# Replacements in an antibody Fv against a DUF2794 domain protein

## The starting design and how it sits

The starting design is an antibody Fv modelled against a mostly helical face of a DUF2794 domain-containing protein from Alphaproteobacteria. Every structure and binding outcome here comes from computational prediction, and none is measured.

Target sequence: MGVVPFPQRKDAQVGFDRAELARILDLYGRMVAAGHWRDYAIELGREAAVFSAFRRTAERPEIRVEKRPALRQRQGMWALVGEAGAVLKRGHDLGPVLAPVERRLMKLVEE

Starting Fv: VH: QVQLQESGPGLVKPSQTLSLTCSFSGFPLNHSGISLGWIRQPSGKGLEWLAYINVKDDKSYNPSLKSRLTISKDTSKNQVSLKITSVTAADTAVYFCARSYSNIVVYWGQGTLVTVSS VL: DIQMTQSTSSLSASVGDRVTITCRASQRITDLLAWYQQKPGKAVKLLIYYAKILRSGVPSRFSGSGSGTDYTLTISSLQQEDFATYFCQQALSTPLTFGQGTKLEIK

In silico complex, binder last:
Amino acid sequence: MGVVPFPQRKDAQVGFDRAELARILDLYGRMVAAGHWRDYAIELGREAAVFSAFRRTAERPEIRVEKRPALRQRQGMWALVGEAGAVLKRGHDLGPVLAPVERRLMKLVEE
Amino acid sequence: QVQLQESGPGLVKPSQTLSLTCSFSGFPLNHSGISLGWIRQPSGKGLEWLAYINVKDDKSYNPSLKSRLTISKDTSKNQVSLKITSVTAADTAVYFCARSYSNIVVYWGQGTLVTVSS
Amino acid sequence: DIQMTQSTSSLSASVGDRVTITCRASQRITDLLAWYQQKPGKAVKLLIYYAKILRSGVPSRFSGSGSGTDYTLTISSLQQEDFATYFCQQALSTPLTFGQGTKLEIK
């Protein structure tokens, strides 16, 4: 008779909480209204939650918003990643990490 | 360059209708997130948002004055107008034209004083 | 309706001082807050939007902080041209509402 396996903790997914997702979707909606983005995708994994925003014609995301809790004690758990994969901004708080996109929207209004 | 210029009557008698016009230039009204509207400031008091209108003719009014307010636009003249019916002394204020994005006022006009007095 | 409260109506300070101006919302506004500067005879200027983002062209001595219901505008080293009334505005929902303003006077 073999060892009876006990249920171990399931691999927990990293997710966005309600306030975090609302903040990201608000920005996404404004970028859609400005004609920059058409689609998004959310991927929830063991190490990161990723929100990806897509241009109308592109196969890869124009930007990604990444939440990586393991980095909380280091460079910060939030990152904004550009189309080529470069990290545009990293930090401990979501709002400041989104600032490059917010400034892009404000430039359109300021012309 | 973005420019907003208010035009108003200066003096209005109680019970009459106050009409304001904002002439604008230097920007197209081409994104649904962009609104034009009106904010007022009575002497020595705080700012009060009145109304917004966007490119799709979506209108939003301050509910405390909604029954008395009408906002409209004339894109051929680059103008946004506000009417306030049945005015009283409480409507005496400096009236600002405002260009907003996502509820943030990015550009303000210089303001025009309207006095309601007999 | 979301009420915005600036508890200090008038504040005196000297050039070079660090100045803080506070703003409280009657409910959480998720950083959807703007700060404006009003000077007599001048158009009102947007300084800071979404609580912490400095508008292009605004001097770096201005900064915004806070979260939830409590927000602060800081001027790290007051300059003579910073004489003005400062007010906050919530951008979460209509009716859009403003704080009553804080008049900053130089001693």

Numbering runs sequentially along each chain and follows no antibody scheme.

In heavy-chain CDR-H3, Arg99, Tyr101 and Val106 gather around target Val109, with Tyr101 also reaching target Leu105 and Val106 reaching target Met106. Heavy-chain Arg99 and Tyr107 hydrogen-bond to the target backbone at Val109 and Glu110, respectively, and heavy-chain His31 rests against target Ala34.

Light-chain Tyr49 meets target Met106, while light-chain Ile53 lies across target Ala99, Glu102 and Arg103. Nearby, light-chain Tyr50 touches target Glu102, the backbone of light-chain Leu54 hydrogen-bonds to target Arg103, and light-chain Arg55 forms a salt bridge with target Glu110.

Each round modifies the incumbent, meaning the best design so far.

## Round 1: light-chain p.Lys52Ser

Next to the starting design, the p.Lys52Ser variant is predicted to bind the target far better. The CDR-L2 lysine has no steady target contact, and serine only grazes target Pro96. Elsewhere, light-chain Asp31 gains a salt bridge with target Arg23. Removing a long, positive side chain may let the light chain settle against this arginine-rich surface. Ser52 is carried forward.

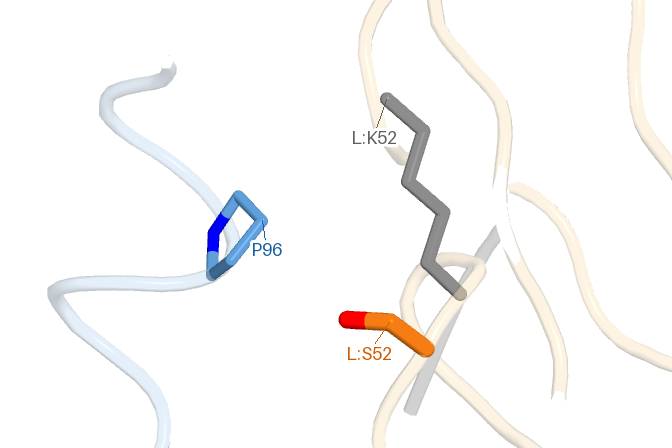
Light-chain p.Lys52Ser beside target Pro96, with the old side chain in gray, the new one in orange and the target in blue. These views use one predicted model apiece and draw its polar contacts as dashes; some don't hold up in repeat predictions, and the text doesn't count them.

## Round 2: heavy-chain p.Pro28Leu / light-chain p.Tyr49Gln

Engineered into the incumbent, these replacements greatly loosen predicted binding. Heavy-chain Pro28, in CDR-H1, has no steady contact, whereas light-chain Tyr49, a framework residue, lies against target Met106. The variant cannot be placed reliably, so its contacts are unknown. Losing an aromatic partner for methionine is a plausible cost, but removing proline could also unsettle the loop. The incumbent stays.

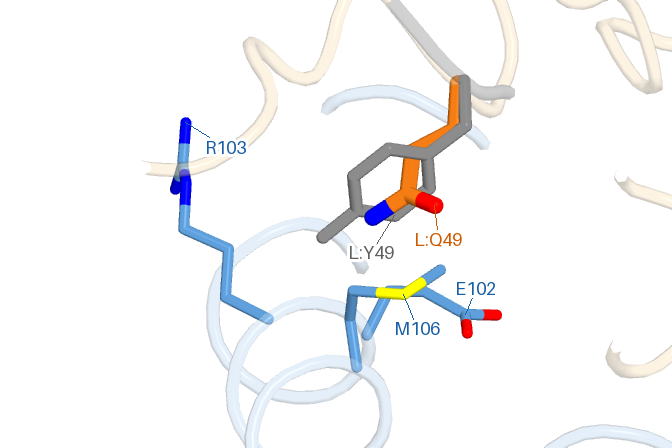
Light-chain p.Tyr49Gln, with the variant overlaid on the earlier pose, near target Glu102, Arg103 and Met106.

## Round 3: heavy-chain p.Val106Tyr

Once p.Val106Tyr is in the sequence, affinity is expected to be far lower. The CDR-H3 valine touches target Met106 and Val109, while tyrosine keeps only Met106. Heavy-chain His31 picks up target Val109, but heavy-chain Tyr107 loses its hydrogen bond and packing with target Glu110, and light-chain Tyr49 leaves target Met106. The ring seems too large to fit without displacing its neighbours, and valine is retained.

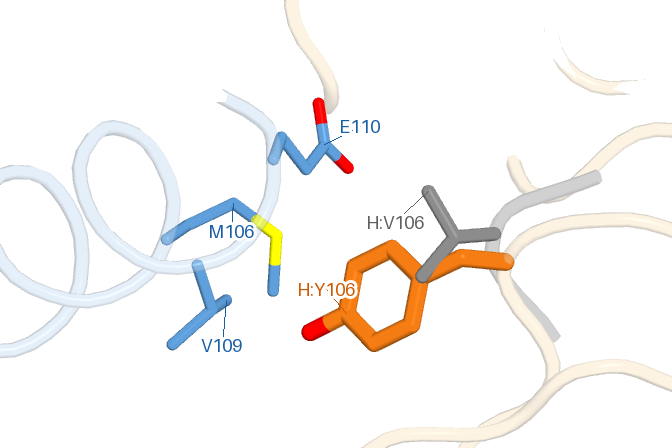
Heavy-chain p.Val106Tyr with target Met106, Val109 and Glu110.

## Round 4: light-chain p.Asp31Asn/p.Arg55Lys

With p.Asp31Asn/p.Arg55Lys in place, the binder is predicted to fall far short of the incumbent. In CDR-L1, neutral Asn31 gives up aspartate's salt bridge to target Arg23 and finds no steady partner. In CDR-L2, Lys55 keeps the bridge to target Glu110 and leans on target Val109 and Glu110, but the Fv adopts a different pose. The lost charge pair is a reasonable suspect, although neither replacement is isolated here. Both are dropped.

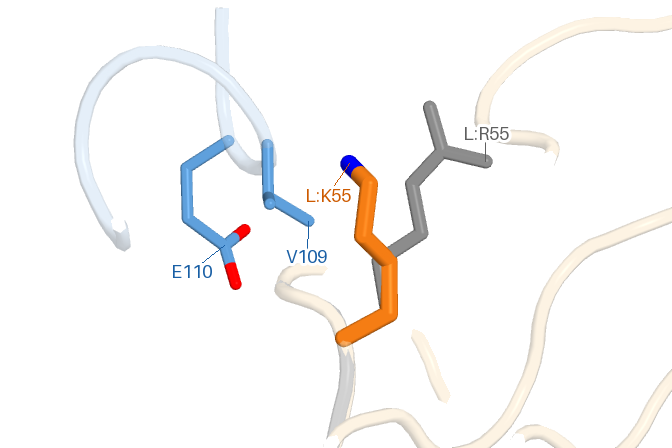
Light-chain p.Arg55Lys near target Val109 and Glu110, with the old binder overlaid on the new pose.

## Round 5: light-chain p.Asp31Ser/p.Ile53Leu

Next to the incumbent, the p.Asp31Ser/p.Ile53Leu variant binds far worse in the prediction. No dependable pose emerges. Serine lacks the charge that pairs Asp31 with target Arg23, and leucine branches differently from the isoleucine that fits against target Ala99, Glu102 and Arg103. Either change could matter, and neither is kept.

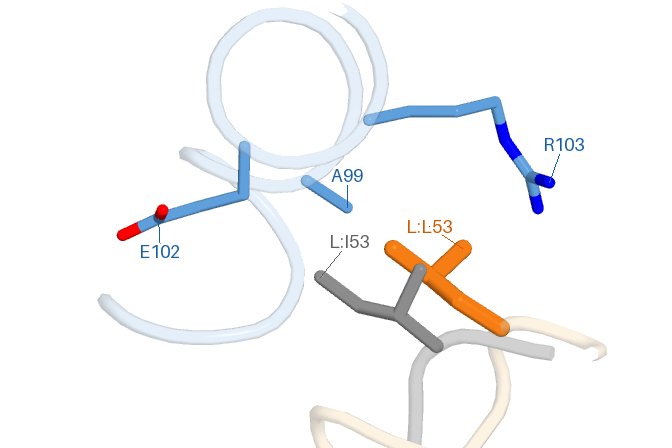
Light-chain p.Ile53Leu with target Ala99, Glu102 and Arg103.

## Round 6: heavy-chain p.Tyr107His / light-chain p.Tyr49Arg

Built into the incumbent, this pair sharply weakens modelled binding. In the incumbent, heavy-chain Tyr107 holds target Glu110 and light-chain Tyr49 covers target Met106. The variant's placement is too uncertain to assign contacts. Histidine may be too short for the hydrogen bond to the target backbone, and arginine would bring charge to a hydrophobic contact, but these effects cannot be separated. Both tyrosines stay.

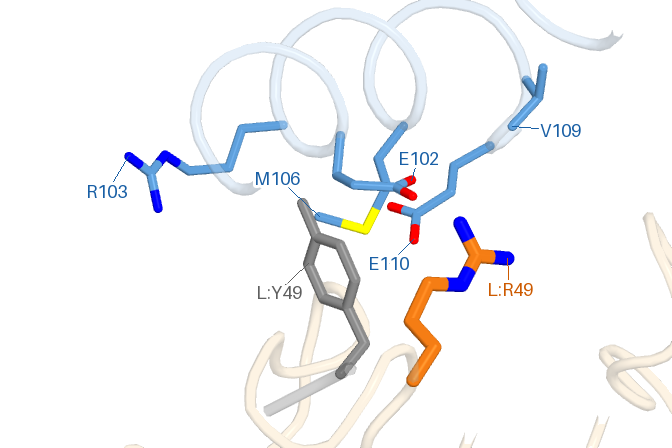
Light-chain p.Tyr49Arg with target Glu102, Arg103, Met106, Val109 and Glu110.

## Round 7: heavy-chain p.Val106Trp

Once p.Val106Trp is present, computed affinity is far lower. Like tyrosine, tryptophan keeps target Met106 and loses Val109. Heavy-chain Tyr101 gains contact with target Met106, but heavy-chain Arg99 and Tyr107 lose their hydrogen bonds to the target backbone, and Tyr107 no longer rests on target Glu110. Both aromatic replacements suggest that bulk here pries CDR-H3 away from the end of the target helix. Valine remains.

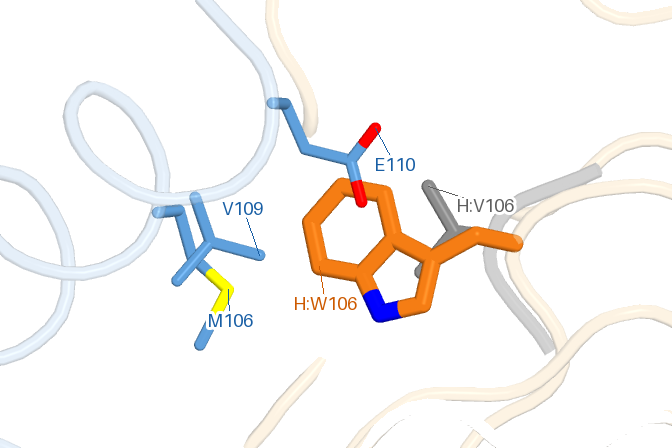
Heavy-chain p.Val106Trp with target Met106, Val109 and Glu110.

## Round 8: heavy-chain p.Ser32Pro/p.Gly33Leu

With p.Ser32Pro/p.Gly33Leu in place, the binder is predicted to outbind the incumbent. In CDR-H1, Pro32 only brushes target Ala33, as serine does. Gly33 has no steady contact, whereas Leu33 reaches target Arg30 and Val109. Heavy-chain Tyr101 trades target Leu105 for Met106, and heavy-chain Val106 releases target Val109.

Leucine plausibly fills a gap between the target helices, and proline may stiffen the loop, so the credit belongs to the pair. Both are carried forward.

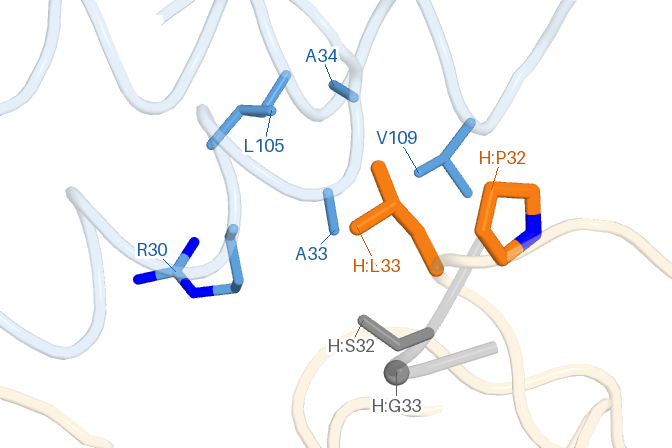
Heavy-chain p.Ser32Pro/p.Gly33Leu with target Arg30, Ala33, Ala34, Leu105 and Val109.

## Round 9: heavy-chain p.Tyr101Trp

Next to the incumbent, the p.Tyr101Trp variant is modelled as binding worse. The CDR-H3 tyrosine now lies against target Arg30, Met106 and Val109 and hydrogen-bonds to Arg30. Tryptophan covers target Leu105, Met106 and Val109 but leaves Arg30 altogether. The added hydrophobic contact apparently does not repay the lost polar link, and tyrosine stays.

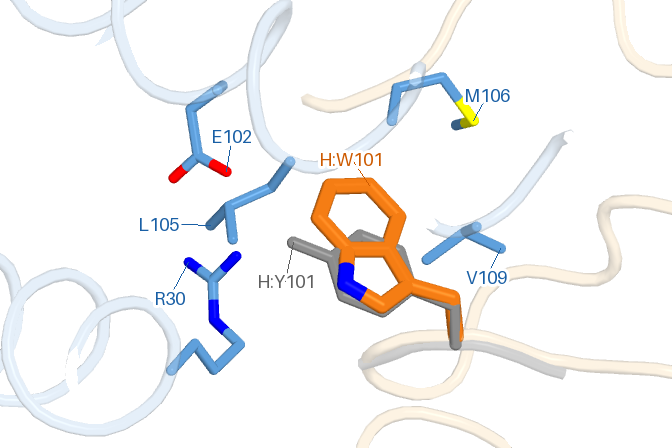
Heavy-chain p.Tyr101Trp with target Arg30, Glu102, Leu105, Met106 and Val109.

## Round 10: heavy-chain p.Tyr101Phe / light-chain p.Ile53Phe

Engineered into the incumbent, the phenylalanines loosen predicted binding by a wide margin. Heavy-chain Phe101 lacks tyrosine's hydroxyl and, like tryptophan, sits on target Leu105, Met106 and Val109 without engaging Arg30. Light-chain Phe53 keeps target Ala99 and Arg103 but loses Glu102.

The pose shifts, bringing heavy-chain Pro32, Leu33 and Ile34 against target Ala33, Leu105 and Val109, respectively. Meanwhile, light-chain Asp31 loses its bridge to target Arg23 and its contact with target Gly95, and light-chain Tyr50 loses a hydrogen bond to target Arg30. The polar losses seem to outweigh the new packing, whichever replacement drives them. Neither is kept.

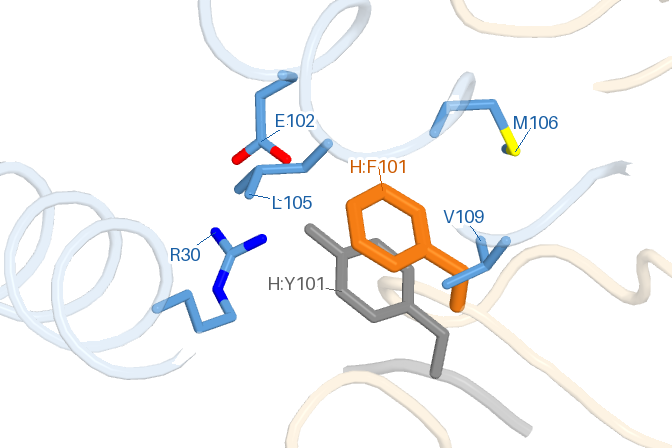
Heavy-chain p.Tyr101Phe with target Arg30, Glu102, Leu105, Met106 and Val109.

## Round 11: heavy-chain p.Ser100Ile / light-chain p.Leu32Tyr

Once these replacements are in the sequence, affinity is expected to be higher. Heavy-chain position 100, in CDR-H3, makes no steady contact as either residue. In CDR-L1, light-chain Leu32 only skims target Arg23, whereas Tyr32 lies against target Arg23 and Asp26 and hydrogen-bonds to Asp26. Heavy-chain Ile34 gains target Val109, and light-chain Asp31 leaves target Gly95.

A ring tipped with a hydroxyl suits this charged patch and is the more visible explanation, though isoleucine could help by shaping its loop. Both are carried forward.

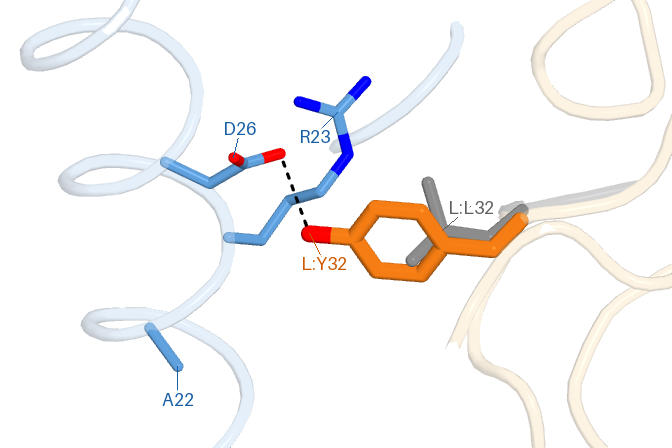
Light-chain p.Leu32Tyr with target Ala22, Arg23 and Asp26.

## Round 12: light-chain p.Tyr49Leu/p.Ile53Trp

With p.Tyr49Leu/p.Ile53Trp in place, the modelled binder underperforms the incumbent. Leu49 scarcely reaches target Met106, which tyrosine covers. Trp53 extends to that methionine and keeps target Glu102 and Arg103, but gives up Ala99. Heavy-chain His31 gains a hydrogen bond to the backbone of target Leu108, and heavy-chain Ser102 meets target Arg30. These gains apparently cannot offset a poorer light-chain fit, and the incumbent stands.

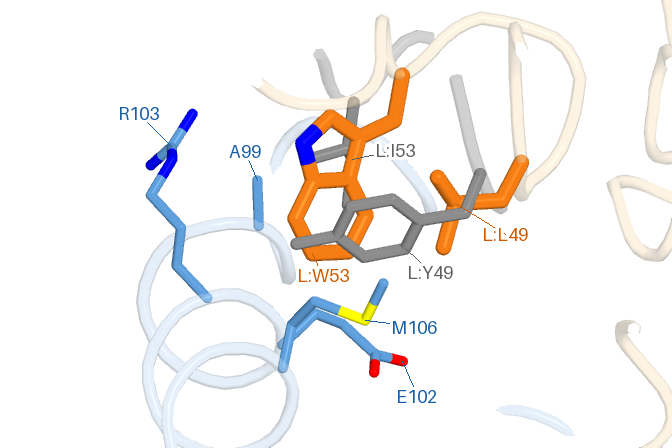
Light-chain p.Tyr49Leu/p.Ile53Trp with target Ala99, Glu102, Arg103 and Met106.

## Round 13: heavy-chain p.Ser102Asp / light-chain p.Asp31Trp

Compared with the incumbent, this variant is predicted to bind worse. Heavy-chain Ser102, in CDR-H3, only grazes target Arg30. Aspartate presses against that arginine and forms a salt bridge, but also approaches the like charge of target Asp26. Light-chain Trp31 exchanges aspartate's bridge to target Arg23 for packing along target Asp93 to Pro96, and light-chain Tyr50 also loses Arg23. Repulsion, the loss of Arg23 or both may be responsible. Neither replacement is kept.

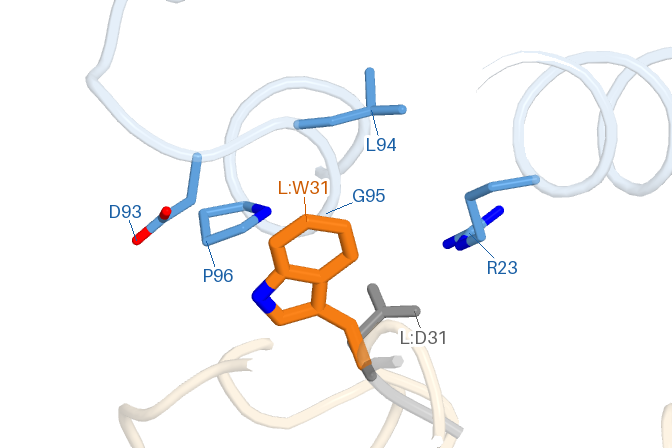
Light-chain p.Asp31Trp with target Arg23, Asp93, Leu94, Gly95 and Pro96.

## Round 14: light-chain p.Arg55Lys

Introduced into the incumbent, p.Arg55Lys roughly preserves predicted binding. Lysine maintains the salt bridge to target Glu110 and adds packing against target Met106 and Glu110, so either positive side chain seems adequate. This points toward light-chain p.Asp31Asn as the liability in round 4, although the surrounding sequence differs. With no clear gain, arginine stays.

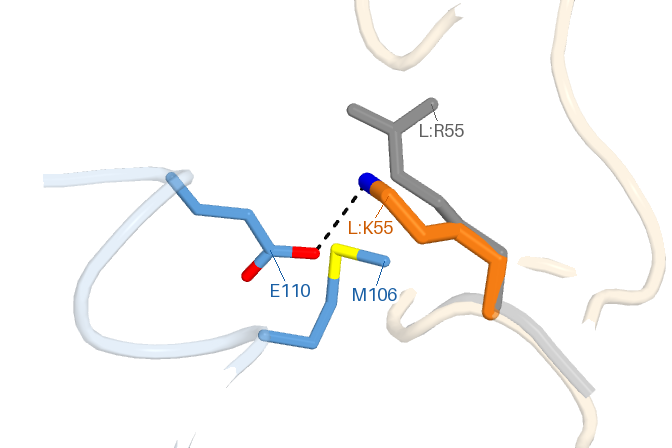
Light-chain p.Arg55Lys with target Met106 and Glu110.

## Round 15: light-chain p.Tyr49Asn

Once p.Tyr49Asn is in the sequence, computed affinity is lower. The short, polar asparagine makes only glancing contact with target Met106, though heavy-chain Leu33 gains target Ala33. Made alone, this replacement supports the inference that the tyrosine ring is a useful partner for the methionine. Tyr49 is retained.

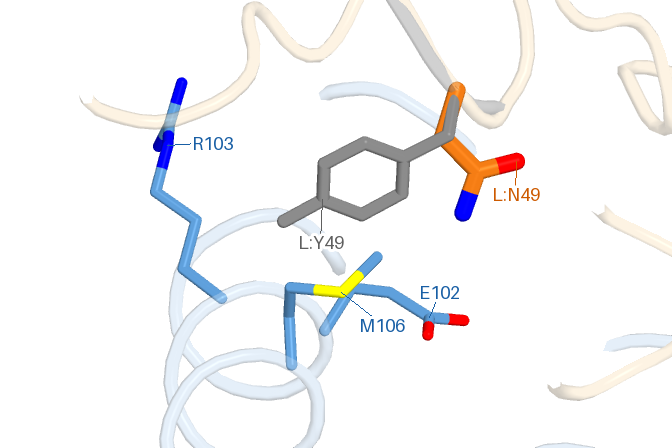
Light-chain p.Tyr49Asn with target Glu102, Arg103 and Met106.

## Round 16: light-chain p.Ile53Thr

With p.Ile53Thr in place, the binder is predicted to trail far behind the incumbent. Threonine keeps target Arg103 but loses Ala99 and Glu102. Farther away, target Arg23 loses its bridge with light-chain Asp31 and its contact with light-chain Tyr50. Threonine shares isoleucine's branching but is smaller and more polar, suggesting that full hydrophobic packing here helps position the neighbouring loops. Isoleucine stays.

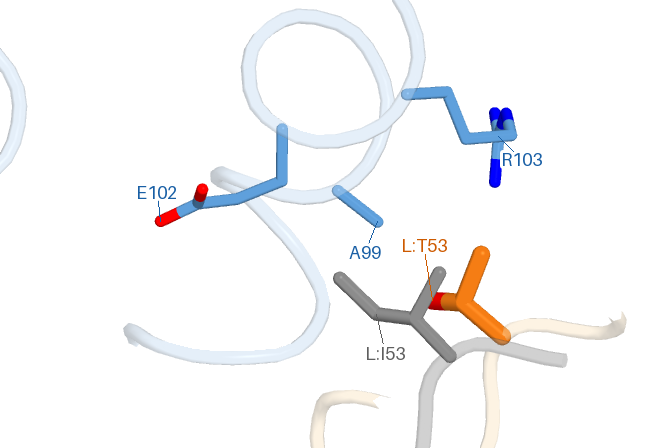
Light-chain p.Ile53Thr with target Ala99, Glu102 and Arg103.

## The resulting design

The best design overall is the incumbent from round 11, which is predicted to bind far better than the start and has a confidently modelled interface. It carries heavy-chain p.Ser32Pro/p.Gly33Leu/p.Ser100Ile and light-chain p.Leu32Tyr/p.Lys52Ser.

Final Fv: VH: QVQLQESGPGLVKPSQTLSLTCSFSGFPLNHPLISLGWIRQPSGKGLEWLAYINVKDDKSYNPSLKSRLTISKDTSKNQVSLKITSVTAADTAVYFCARIYSNIVVYWGQGTLVTVSS VL: DIQMTQSTSSLSASVGDRVTITCRASQRITDYLAWYQQKPGKAVKLLIYYASILRSGVPSRFSGSGSGTDYTLTISSLQQEDFATYFCQQALSTPLTFGQGTKLEIK

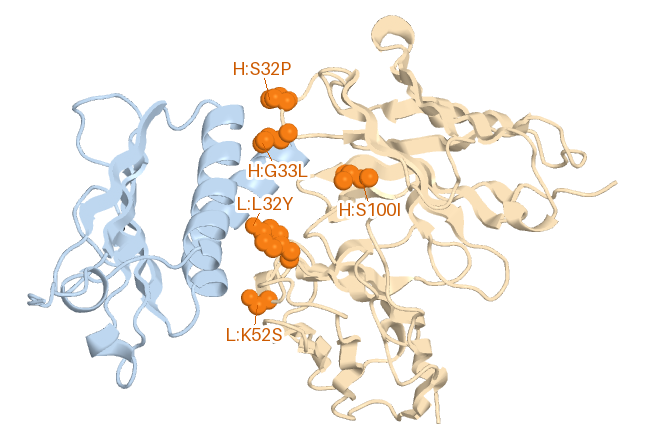
The whole final complex, with the target in pale blue, the binder in pale orange and the side chains that differ from the start as orange spheres.

## What this target wants from a binder

The predictions favor closely fitted hydrophobic side chains around target Met106 and Val109. Compact heavy-chain Val106 and aromatic light-chain Tyr49 meet the methionine, while heavy-chain Leu33 and Ile34 meet the valine, whose backbone hydrogen-bonds to heavy-chain Arg99. Tyrosine is preferred at heavy-chain position 101, where it covers this patch and also bonds to target Arg30. Along the same helix, target Ala99, Glu102 and Arg103 are best matched by isoleucine at light-chain position 53.

Around that core, the predictions favor complementary polar groups on the light chain: an acid at position 31 for target Arg23, tyrosines at 32 and 50 for target Asp26 and Arg30, and arginine or lysine at 55 for target Glu110. Small, neutral serine is strongly preferred to lysine at light-chain position 52.

They disfavor large aromatics at heavy-chain position 106, small polar residues at light-chain positions 49 and 53, and extra packing that comes at the cost of the polar links to target Arg23 and Arg30.